# Minibinder variants against a Fusobacterium ulcerans cupin protein

The target was the Cupin 2 conserved barrel domain-containing protein from Fusobacterium ulcerans.

Target sequence: MKKLYSFNQSEGKLIDKIINDDILMINHIILNKGEFLPEHCSNSNVYMVVVQGTITLQLGNKSEEEHINGTIVNIPNNIKMNVSNKSDGQLEFFVLKVLNPKLYQD

Starting binder sequence: SLKERKLTEEEIEELSEEEFEASKEQLRSNVKKYAKEIIEAGGDLEELDKLIEVLIALFNAENKYVTEKVKKKVKKYMNEVVEEVLQ

This is the structural model for those sequences.
């Protein structure tokens, strides 16, 4: 049986959980210039899919890196992350968590 | 391991509360860090409220079992931490 999910367009910051099933979590995130996510650790194996703009990532103790649209970044579980948009355009990306974080606690 | 039975509302609430308890240290650290930065930059109560909403959105996005009752507890907890920073 087909299931449909949708995601919203936004001119402002957006952090939206759009899929949260038994295996997979997908979040949709939009950051404007100078915006950032509060520092946190990954709680699953993560793929960040950059679809518009440039993501700035600082992972663990490594230096910042930038990745443009069309890039998929894989981040293992339990890695400290600082995510920001230091570029002039809007950043839009999806965060895929495989497996859903709840499966790491059972 | 995964269980095959459907979770009850009570079980979901318990899991949501467990996720909140496990997150308290990180939530407290983030609120303190970013609230202090906002205050040092001359920010006001409206900017502190926006910080709390962003942190709630991130908490919801990071966790599967986030009930409305727990969201309210998380918001209350974050406001308490902000008040500590303002003292």
């Amino acid at each position: 049986m087909k299931k449909l999910y949708s995601f919203n367009q936004s001119e402002g910051k957006l952090i939206d959980k759009i899929i949260n099933d038994d295996i997979l979590m997908i979040n949709h995130i939009i950051l404007n210039k100078g915006e950032f996510l509060p520092e946190h650790c990954s709680n699953s194996n993560v793929y960040m899919v950059v679809v518009q703009g440039t993501i700035t990532l600082q992972l663990g103790n490594k230096s910042e890196e930038e990745h443009i649209n069309g890039t998929i970044v894989n981040i293992p579980n339990n890695i400290k992350m600082n995510v920001s948009n230091k570029s002039d355009g809007q950043l839009e990306f999806f965060v895929l968590k495989v497996l859903n974080p709840k499966l790491y606690q059972d | 391991s995964l269980k095959e039975r459907k979770l009850t509302e009570e079980e979901i609430e318990e899991l949501s509360e467990e996720e909140f308890e496990a997150s308290k240290e990180q939530l407290r650290s983030n609120v303190k860090k970013y609230a202090k930065e906002i205050i040092e930059a001359g920010g006001d109560l409206e900017e502190l409220d926006k910080l709390i909403e962003v942190l709630i959105a991130l908490f919801n996005a990071e966790n599967k079992y986030v009930t409305e009752k727990v969201k309210k507890k998380v918001k209350k907890y974050m406001n308490e931490v902000v008040e500590e920073v303002l003292q």

Binding was never measured, and every structure and outcome described here is a computed prediction.

## The helices facing target Ile15 and Pro38

Changing binder Asn30 to Lys and Ala57 to Tyr was predicted to be severely damaging. In the starting design, Asn30 in helix 1 hydrogen-bonded to the backbone of target Glu39, and Ala57 in helix 2 rested against target Ile15. The variant could not be placed reliably on the target, so its contacts offered no explanation.

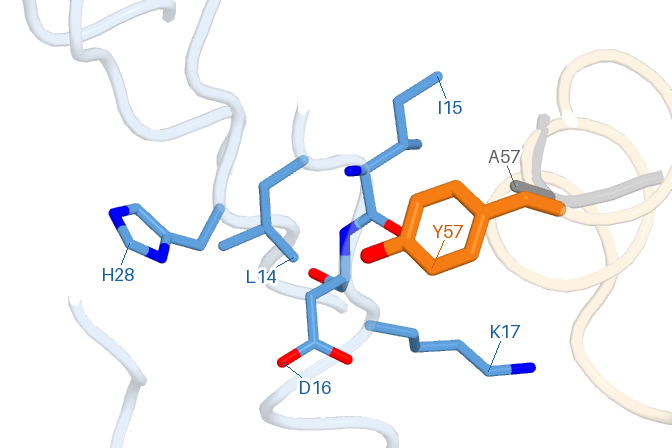
Ala57 to Tyr, laid onto the earlier design's pose near target Ile15, Asp16 and Lys17, with the old side chain gray, the new one orange and target residues blue. Only one of the repeated predictions is pictured each time, with dashes for its possible hydrogen bonds; the description keeps to bonds found in a majority of the models.

Leu58 to Val with Lys64 to Arg was predicted to be tolerated, and the parent sequence stayed in place. In helix 2, Leu58 had touched target Pro38 and His40, whereas the shorter valine reached only Pro38. In the loop after that helix, Arg64 preserved the salt bridge to target Asp22, consistent with its unchanged charge.

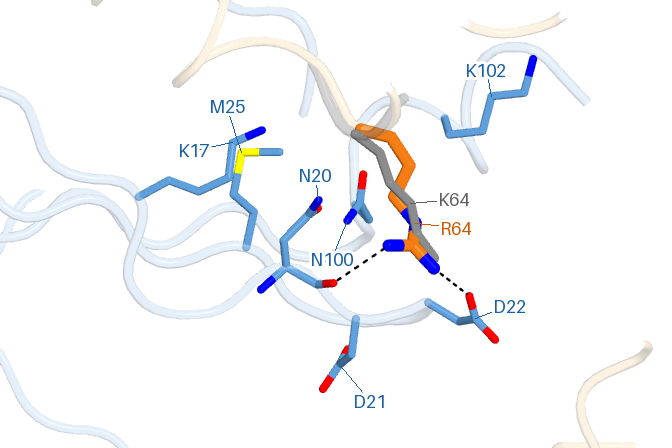
Lys64 to Arg beside target Asn20, Asp21, Asp22 and Lys102.

Ala57 to Phe and Leu58 to Phe together left the binder about as likely to bind, by the model, and were not kept. Phe57 still met target Ile15, while Phe58 covered target Leu37 as well as Pro38 and His40. Binder Val54 and Glu62 lost packing, however, which may have offset the added coverage.

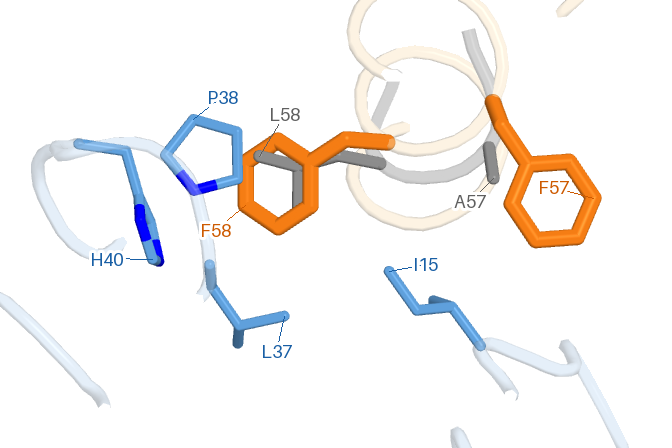
Leu58 to Phe and Ala57 to Phe with target Ile15, Leu37, Pro38 and His40.

Val54 to Asn, in helix 2, was predicted to be highly advantageous, and this variant became the parent sequence. Valine had simply lain against target Lys13 and Pro38. Asparagine kept the Pro38 contact and hydrogen-bonded to Lys13, while binder Lys33 gained a salt bridge to target Glu39. A small amide plausibly suited a charged neighbor better than a hydrocarbon did.

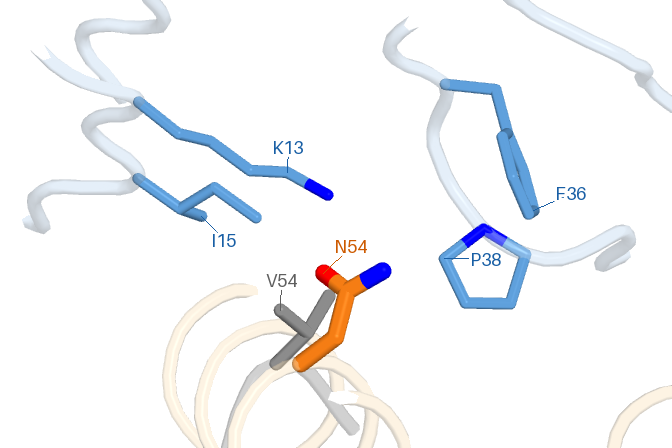
Val54 to Asn among target Lys13, Ile15, Phe36 and Pro38.

With Gln26 to Lys and Leu58 to Val, the binder was far less likely to bind, by the model, and no dependable complex emerged. Gln26 in helix 1 had only grazed target Glu39, while Leu58 had sat on target Pro38 and His40. Val58 had been tolerated earlier, so the cause may have been Lys26 or the different sequence context.

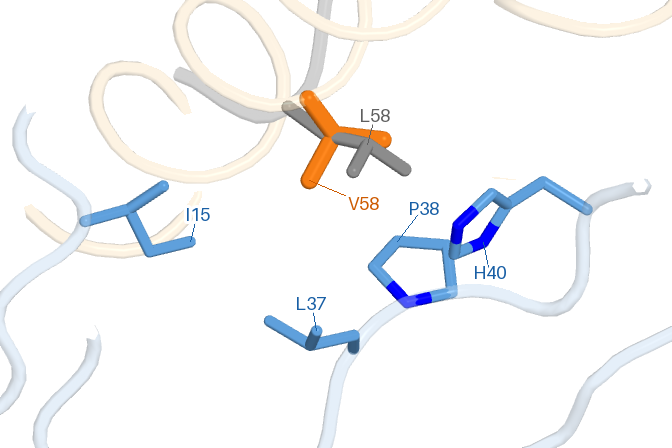
Leu58 to Val near target Leu37, Pro38 and His40.

The combination of Asn30 to Leu, Ala57 to Lys and Leu58 to Ile was predicted to do heavy damage. It removed the amide near target Glu39, put a charge beside hydrophobic target Ile15, and altered the side chain's branching over target Pro38 and His40. The binder's position became uncertain, and these effects could not be separated.

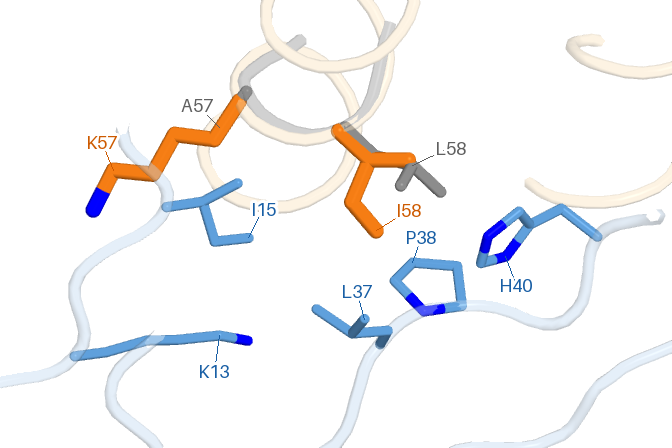
Leu58 to Ile and Ala57 to Lys, laid onto the earlier design's pose near target Ile15, Pro38 and His40.

Glu19 to Arg, Asn30 to Tyr and Leu58 to Phe were jointly predicted to be advantageous, and all were carried forward. In helix 1, Arg19 lay against target Gln105, which glutamate had scarcely reached. Tyr30 retained the hydrogen bond to the target Glu39 backbone and added packing on Pro38, and Phe58 covered target Pro38 and His40. Aromatic faces often sit well against proline, although no change was isolated here. Binder Leu15 also gained contact with target Lys102, and Asn60 a further hydrogen bond to target Lys17. The gain came despite the loss of the Lys33 salt bridge and of hydrogen bonds from binder Tyr34 and Asn54.

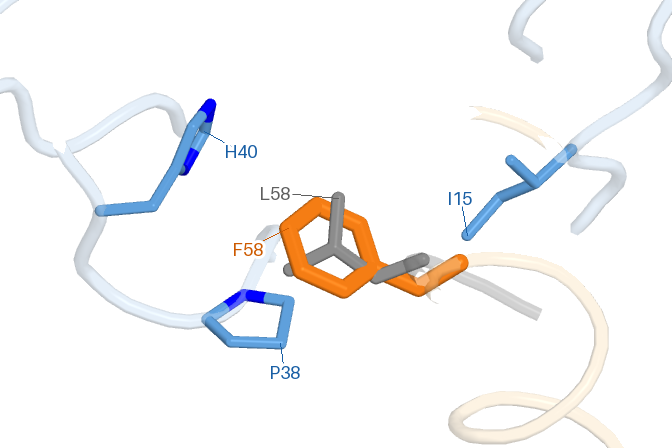
Leu58 to Phe with target Ile15, Pro38 and His40.

## The end of helix 2 and the adjoining loop

Tyr34 to Phe with Ala61 to Val made binding much less likely, by the model. Phe34 in helix 1 matched tyrosine's packing on target Phe36 and Pro38. Val61 in helix 2 kept the backbone hydrogen bond to target Asn27 and added packing against Ile15, Asp16, Lys17 and Asn27, while binder Asn60 lost a hydrogen bond to Lys17. Valine may have crowded a close approach between the chains, though the missing tyrosine hydroxyl could also have mattered.

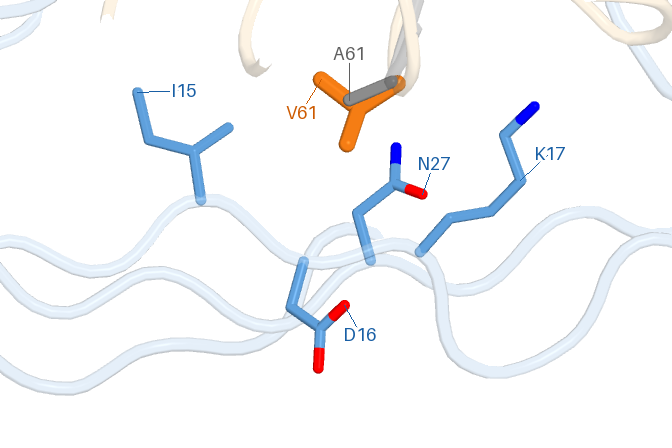
Ala61 to Val among target Ile15, Asp16, Lys17 and Asn27.

Severe damage was predicted for Asn54 to Gln, Phe58 to Leu and Lys64 to Leu, with no trustworthy placement of the binder. Asn54 had contacted target Lys13, and Phe58 target Pro38 and His40. Lys64 had hydrogen-bonded to the backbone of target Asn20 and Asp21 and paired with Asp22. Leucine's side chain could make none of those polar interactions, which probably contributed.

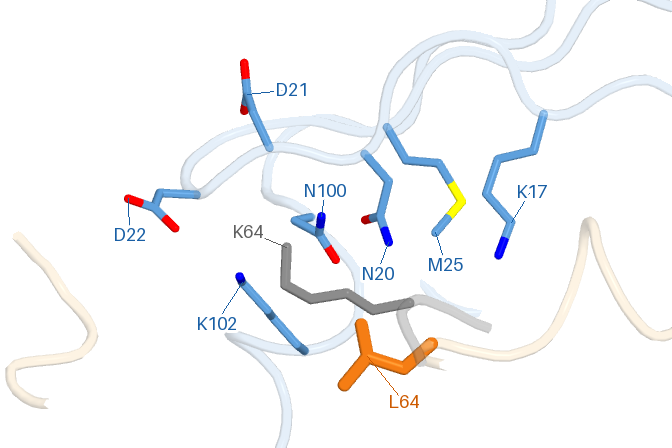
Lys64 to Leu beside target Asn20, Asp21, Asp22 and Lys102.

A variant carrying Arg19 to Thr, Phe58 to Leu and Lys64 to Glu was far less likely to bind, by the model. It shortened the side chains facing target Gln105 and Pro38 and reversed the charge facing target Asp22. Repulsion from that aspartate was a plausible cause, but the modelled complex was too uncertain to confirm it.

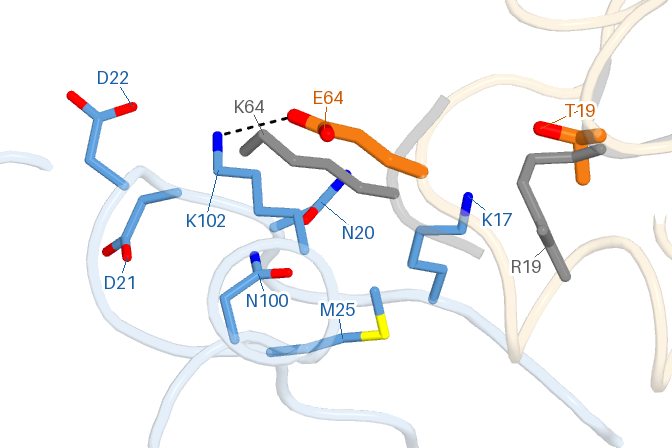
Lys64 to Glu and Arg19 to Thr, with target Asn20, Asp21, Asp22 and Lys102.

Tyr30 to Glu, Phe58 to Tyr and Ala61 to Glu were together predicted to be very damaging, leaving no settled binding position. An acid replaced the ring beside target Pro38 and Glu39, and a hydroxyl was added to the ring over target Pro38 and His40. A long, charged side chain also took the place of Ala61, whose backbone had bonded to target Asn27. Either glutamate could have been hard to accommodate.

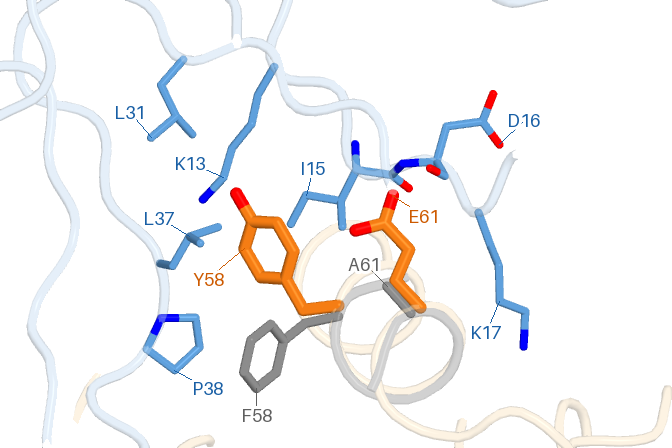
Ala61 to Glu and Phe58 to Tyr, laid onto the earlier design's pose near target Ile15, Lys17 and Pro38.

Asn60 to Ser, in helix 2, was predicted to be tolerated but was not adopted. Serine kept the backbone hydrogen bond to target Lys17 and gave up the one made by the asparagine side chain, while binder Leu15 lost contact with target Lys102. The lost interactions therefore appeared dispensable.

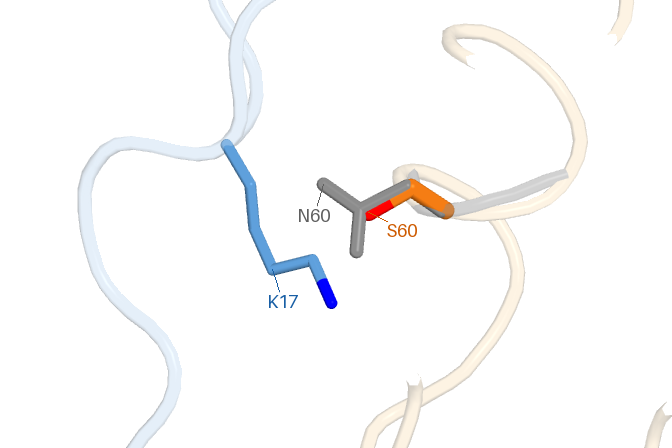
Asn60 to Ser beside target Lys17.

By the model, Ala57 to Ile with Asn60 to Gln made the binder much less likely to bind, and no reliable complex was obtained. Ala57 had only brushed target Ile15, and Asn60 had hydrogen-bonded to target Lys17. Both side chains grew, but size alone was a doubtful explanation, since Phe57 had been tolerated in an earlier context.

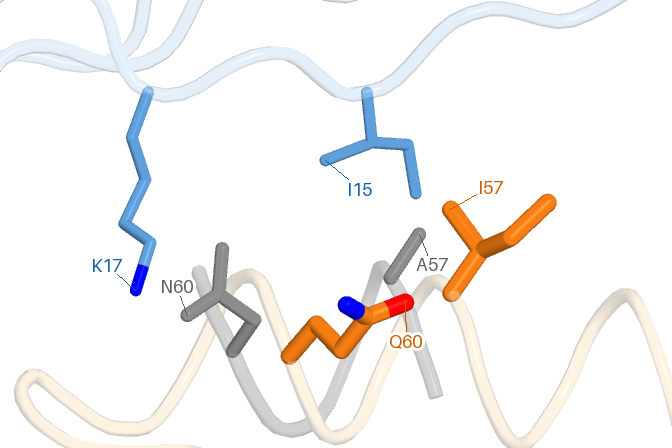
Asn60 to Gln and Ala57 to Ile near target Ile15 and Lys17.

Asn60 to Ala and Glu62 to Asp, both in helix 2, were predicted to be strongly damaging as a pair. Ala60 kept only the backbone bond to target Lys17, as serine had. Asp62 retained the salt bridge to target Lys97 and the backbone bond to target Asn43, and added a side-chain bond to Asn43. The contacts did not explain the decline, although the shorter acid may have needed a less favorable geometry to reach its partners.

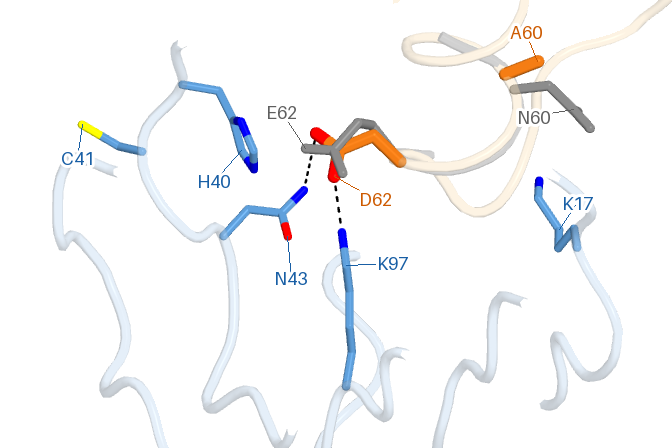
Glu62 to Asp and Asn60 to Ala with target Lys17, His40, Asn43 and Lys97.

## The Pro38 patch and the surface around target Asp22 and Lys102

The prediction for Arg19 to His, Leu55 to Asn and Ala57 to Ile was one of severe damage, with the binder's placement unresolved. Arg19 had rested on target Gln105, while Leu55 and Ala57 in helix 2 made only glancing contact with target Pro38 and Ile15, respectively. Both variants containing Ile57 had now fared badly, possibly because its branched side chain fits helices less well than alanine, but it was never tested alone.

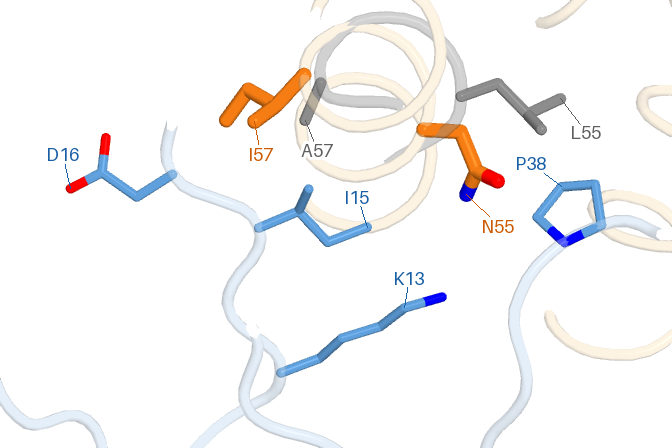
Ala57 to Ile and Leu55 to Asn near target Ile15 and Pro38.

Tyr30 to Arg with Glu62 to Asp left the binder far less likely to bind, by the model. Arg30 still touched target Pro38 but lost the hydrogen bond to the target Glu39 backbone. Asp62 again engaged target Asn43 and Lys97. Its recurrence cast suspicion on the shorter acid, although the loss of tyrosine could have contributed.

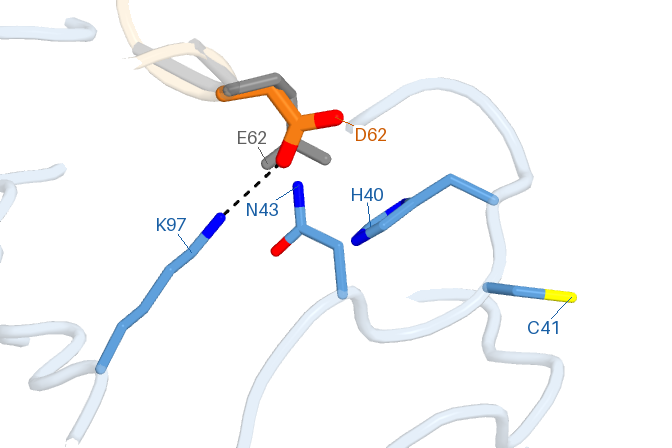
Glu62 to Asp with target His40, Cys41, Asn43 and Lys97.

Glu4 to Leu and Leu15 to Asp were predicted to be advantageous together, giving a new parent sequence. In the N-terminal loop, Glu4 had made no persistent contact, whereas Leu4 lay against target Asp22. In helix 1, Asp15 replaced leucine's packing on target Lys102 with a salt bridge. Both changes plausibly improved the charge match, removing an acid near an acid and adding one near a base. Binder Leu2 also gained packing on target Leu99 and Lys64 a backbone bond to target Lys17, while Tyr65 lost contact with Lys102.

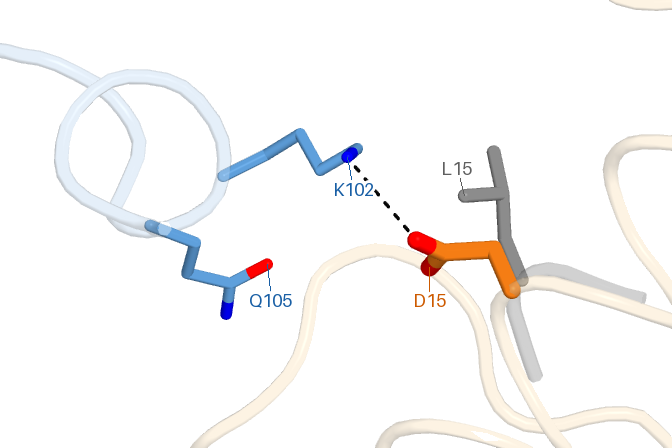
Leu15 to Asp beside target Lys102 and Gln105.

Leu55 to Phe was predicted to be damaging. The ring settled against target Pro38, which leucine had hardly touched, and binder Gln26 gained a hydrogen bond to the target Glu39 backbone. However, binder Tyr30 lost its own bond to that backbone, Tyr34 lost Pro38, and Leu2 lost target Leu99. The extra ring appeared to disturb residues already well placed around the proline.

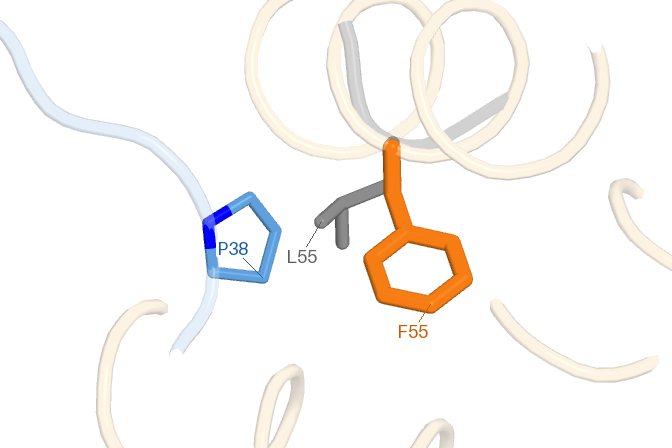
Leu55 to Phe beside target Pro38.

Phe58 to Leu with Lys64 to Arg made binding far less likely, by the model. Leu58 reached target Pro38 but no longer His40. Arg64 kept the salt bridge to target Asp22 but lost the backbone bond to target Lys17, and binder Leu2 lost contact with target Leu99. Both residues had been acceptable in earlier designs, suggesting that the fit had come to depend on Phe58, Lys64 or both.

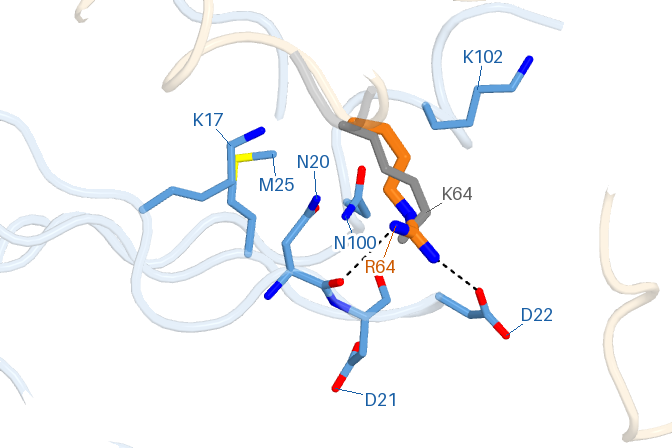
Lys64 to Arg with target Lys17, Asn20, Asp22 and Lys102.

## The interface as a whole

The best design carried Glu4 to Leu, Leu15 to Asp, Glu19 to Arg, Asn30 to Tyr, Val54 to Asn and Leu58 to Phe. By the model, it was far more likely to bind than the starting design, and its interface was predicted with confidence.

Final binder sequence: SLKLRKLTEEEIEEDSEERFEASKEQLRSYVKKYAKEIIEAGGDLEELDKLIENLIAFFNAENKYVTEKVKKKVKKYMNEVVEEVLQ

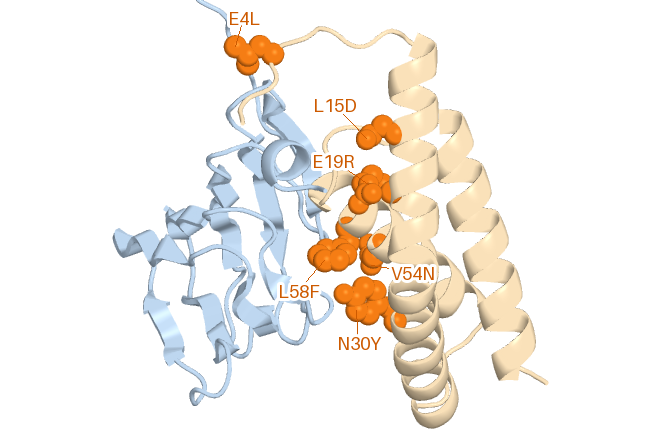
The whole final complex, with the target pale blue, the binder pale orange and side chains that differ from the start as orange spheres.

The predictions favored aromatic residues at binder positions 30, 34 and 58 around target Pro38, with Tyr30 also bonding to the Glu39 backbone and Phe58 reaching His40. A further ring at position 55 was disfavored. Asparagine was preferred to valine at position 54, beside target Lys13. This was the only gain traced to a single change, although its initial hydrogen bond did not persist.

Binder residues 60 to 64 formed backbone hydrogen bonds to target Lys17, Asn20, Asn27 and Asn43. Here the predictions favored keeping a small Ala61, a full-length Glu62 for target Lys97 and a positive Lys64 for target Asp22, while position 60 accepted serine as well as asparagine. Nearer the binder's N terminus, they favored Asp15 opposite target Lys102, uncharged Leu4 beside target Asp22 and Arg19 against target Gln105.

Substitutions to avoid, on evidence from combined changes only, included Ile57, larger residues at 61, Asp62, and a neutral or acidic residue at 64. Overall, the predictions favored matched charges and uncrowded aromatic packing, and extra contacts alone did not reliably improve a design.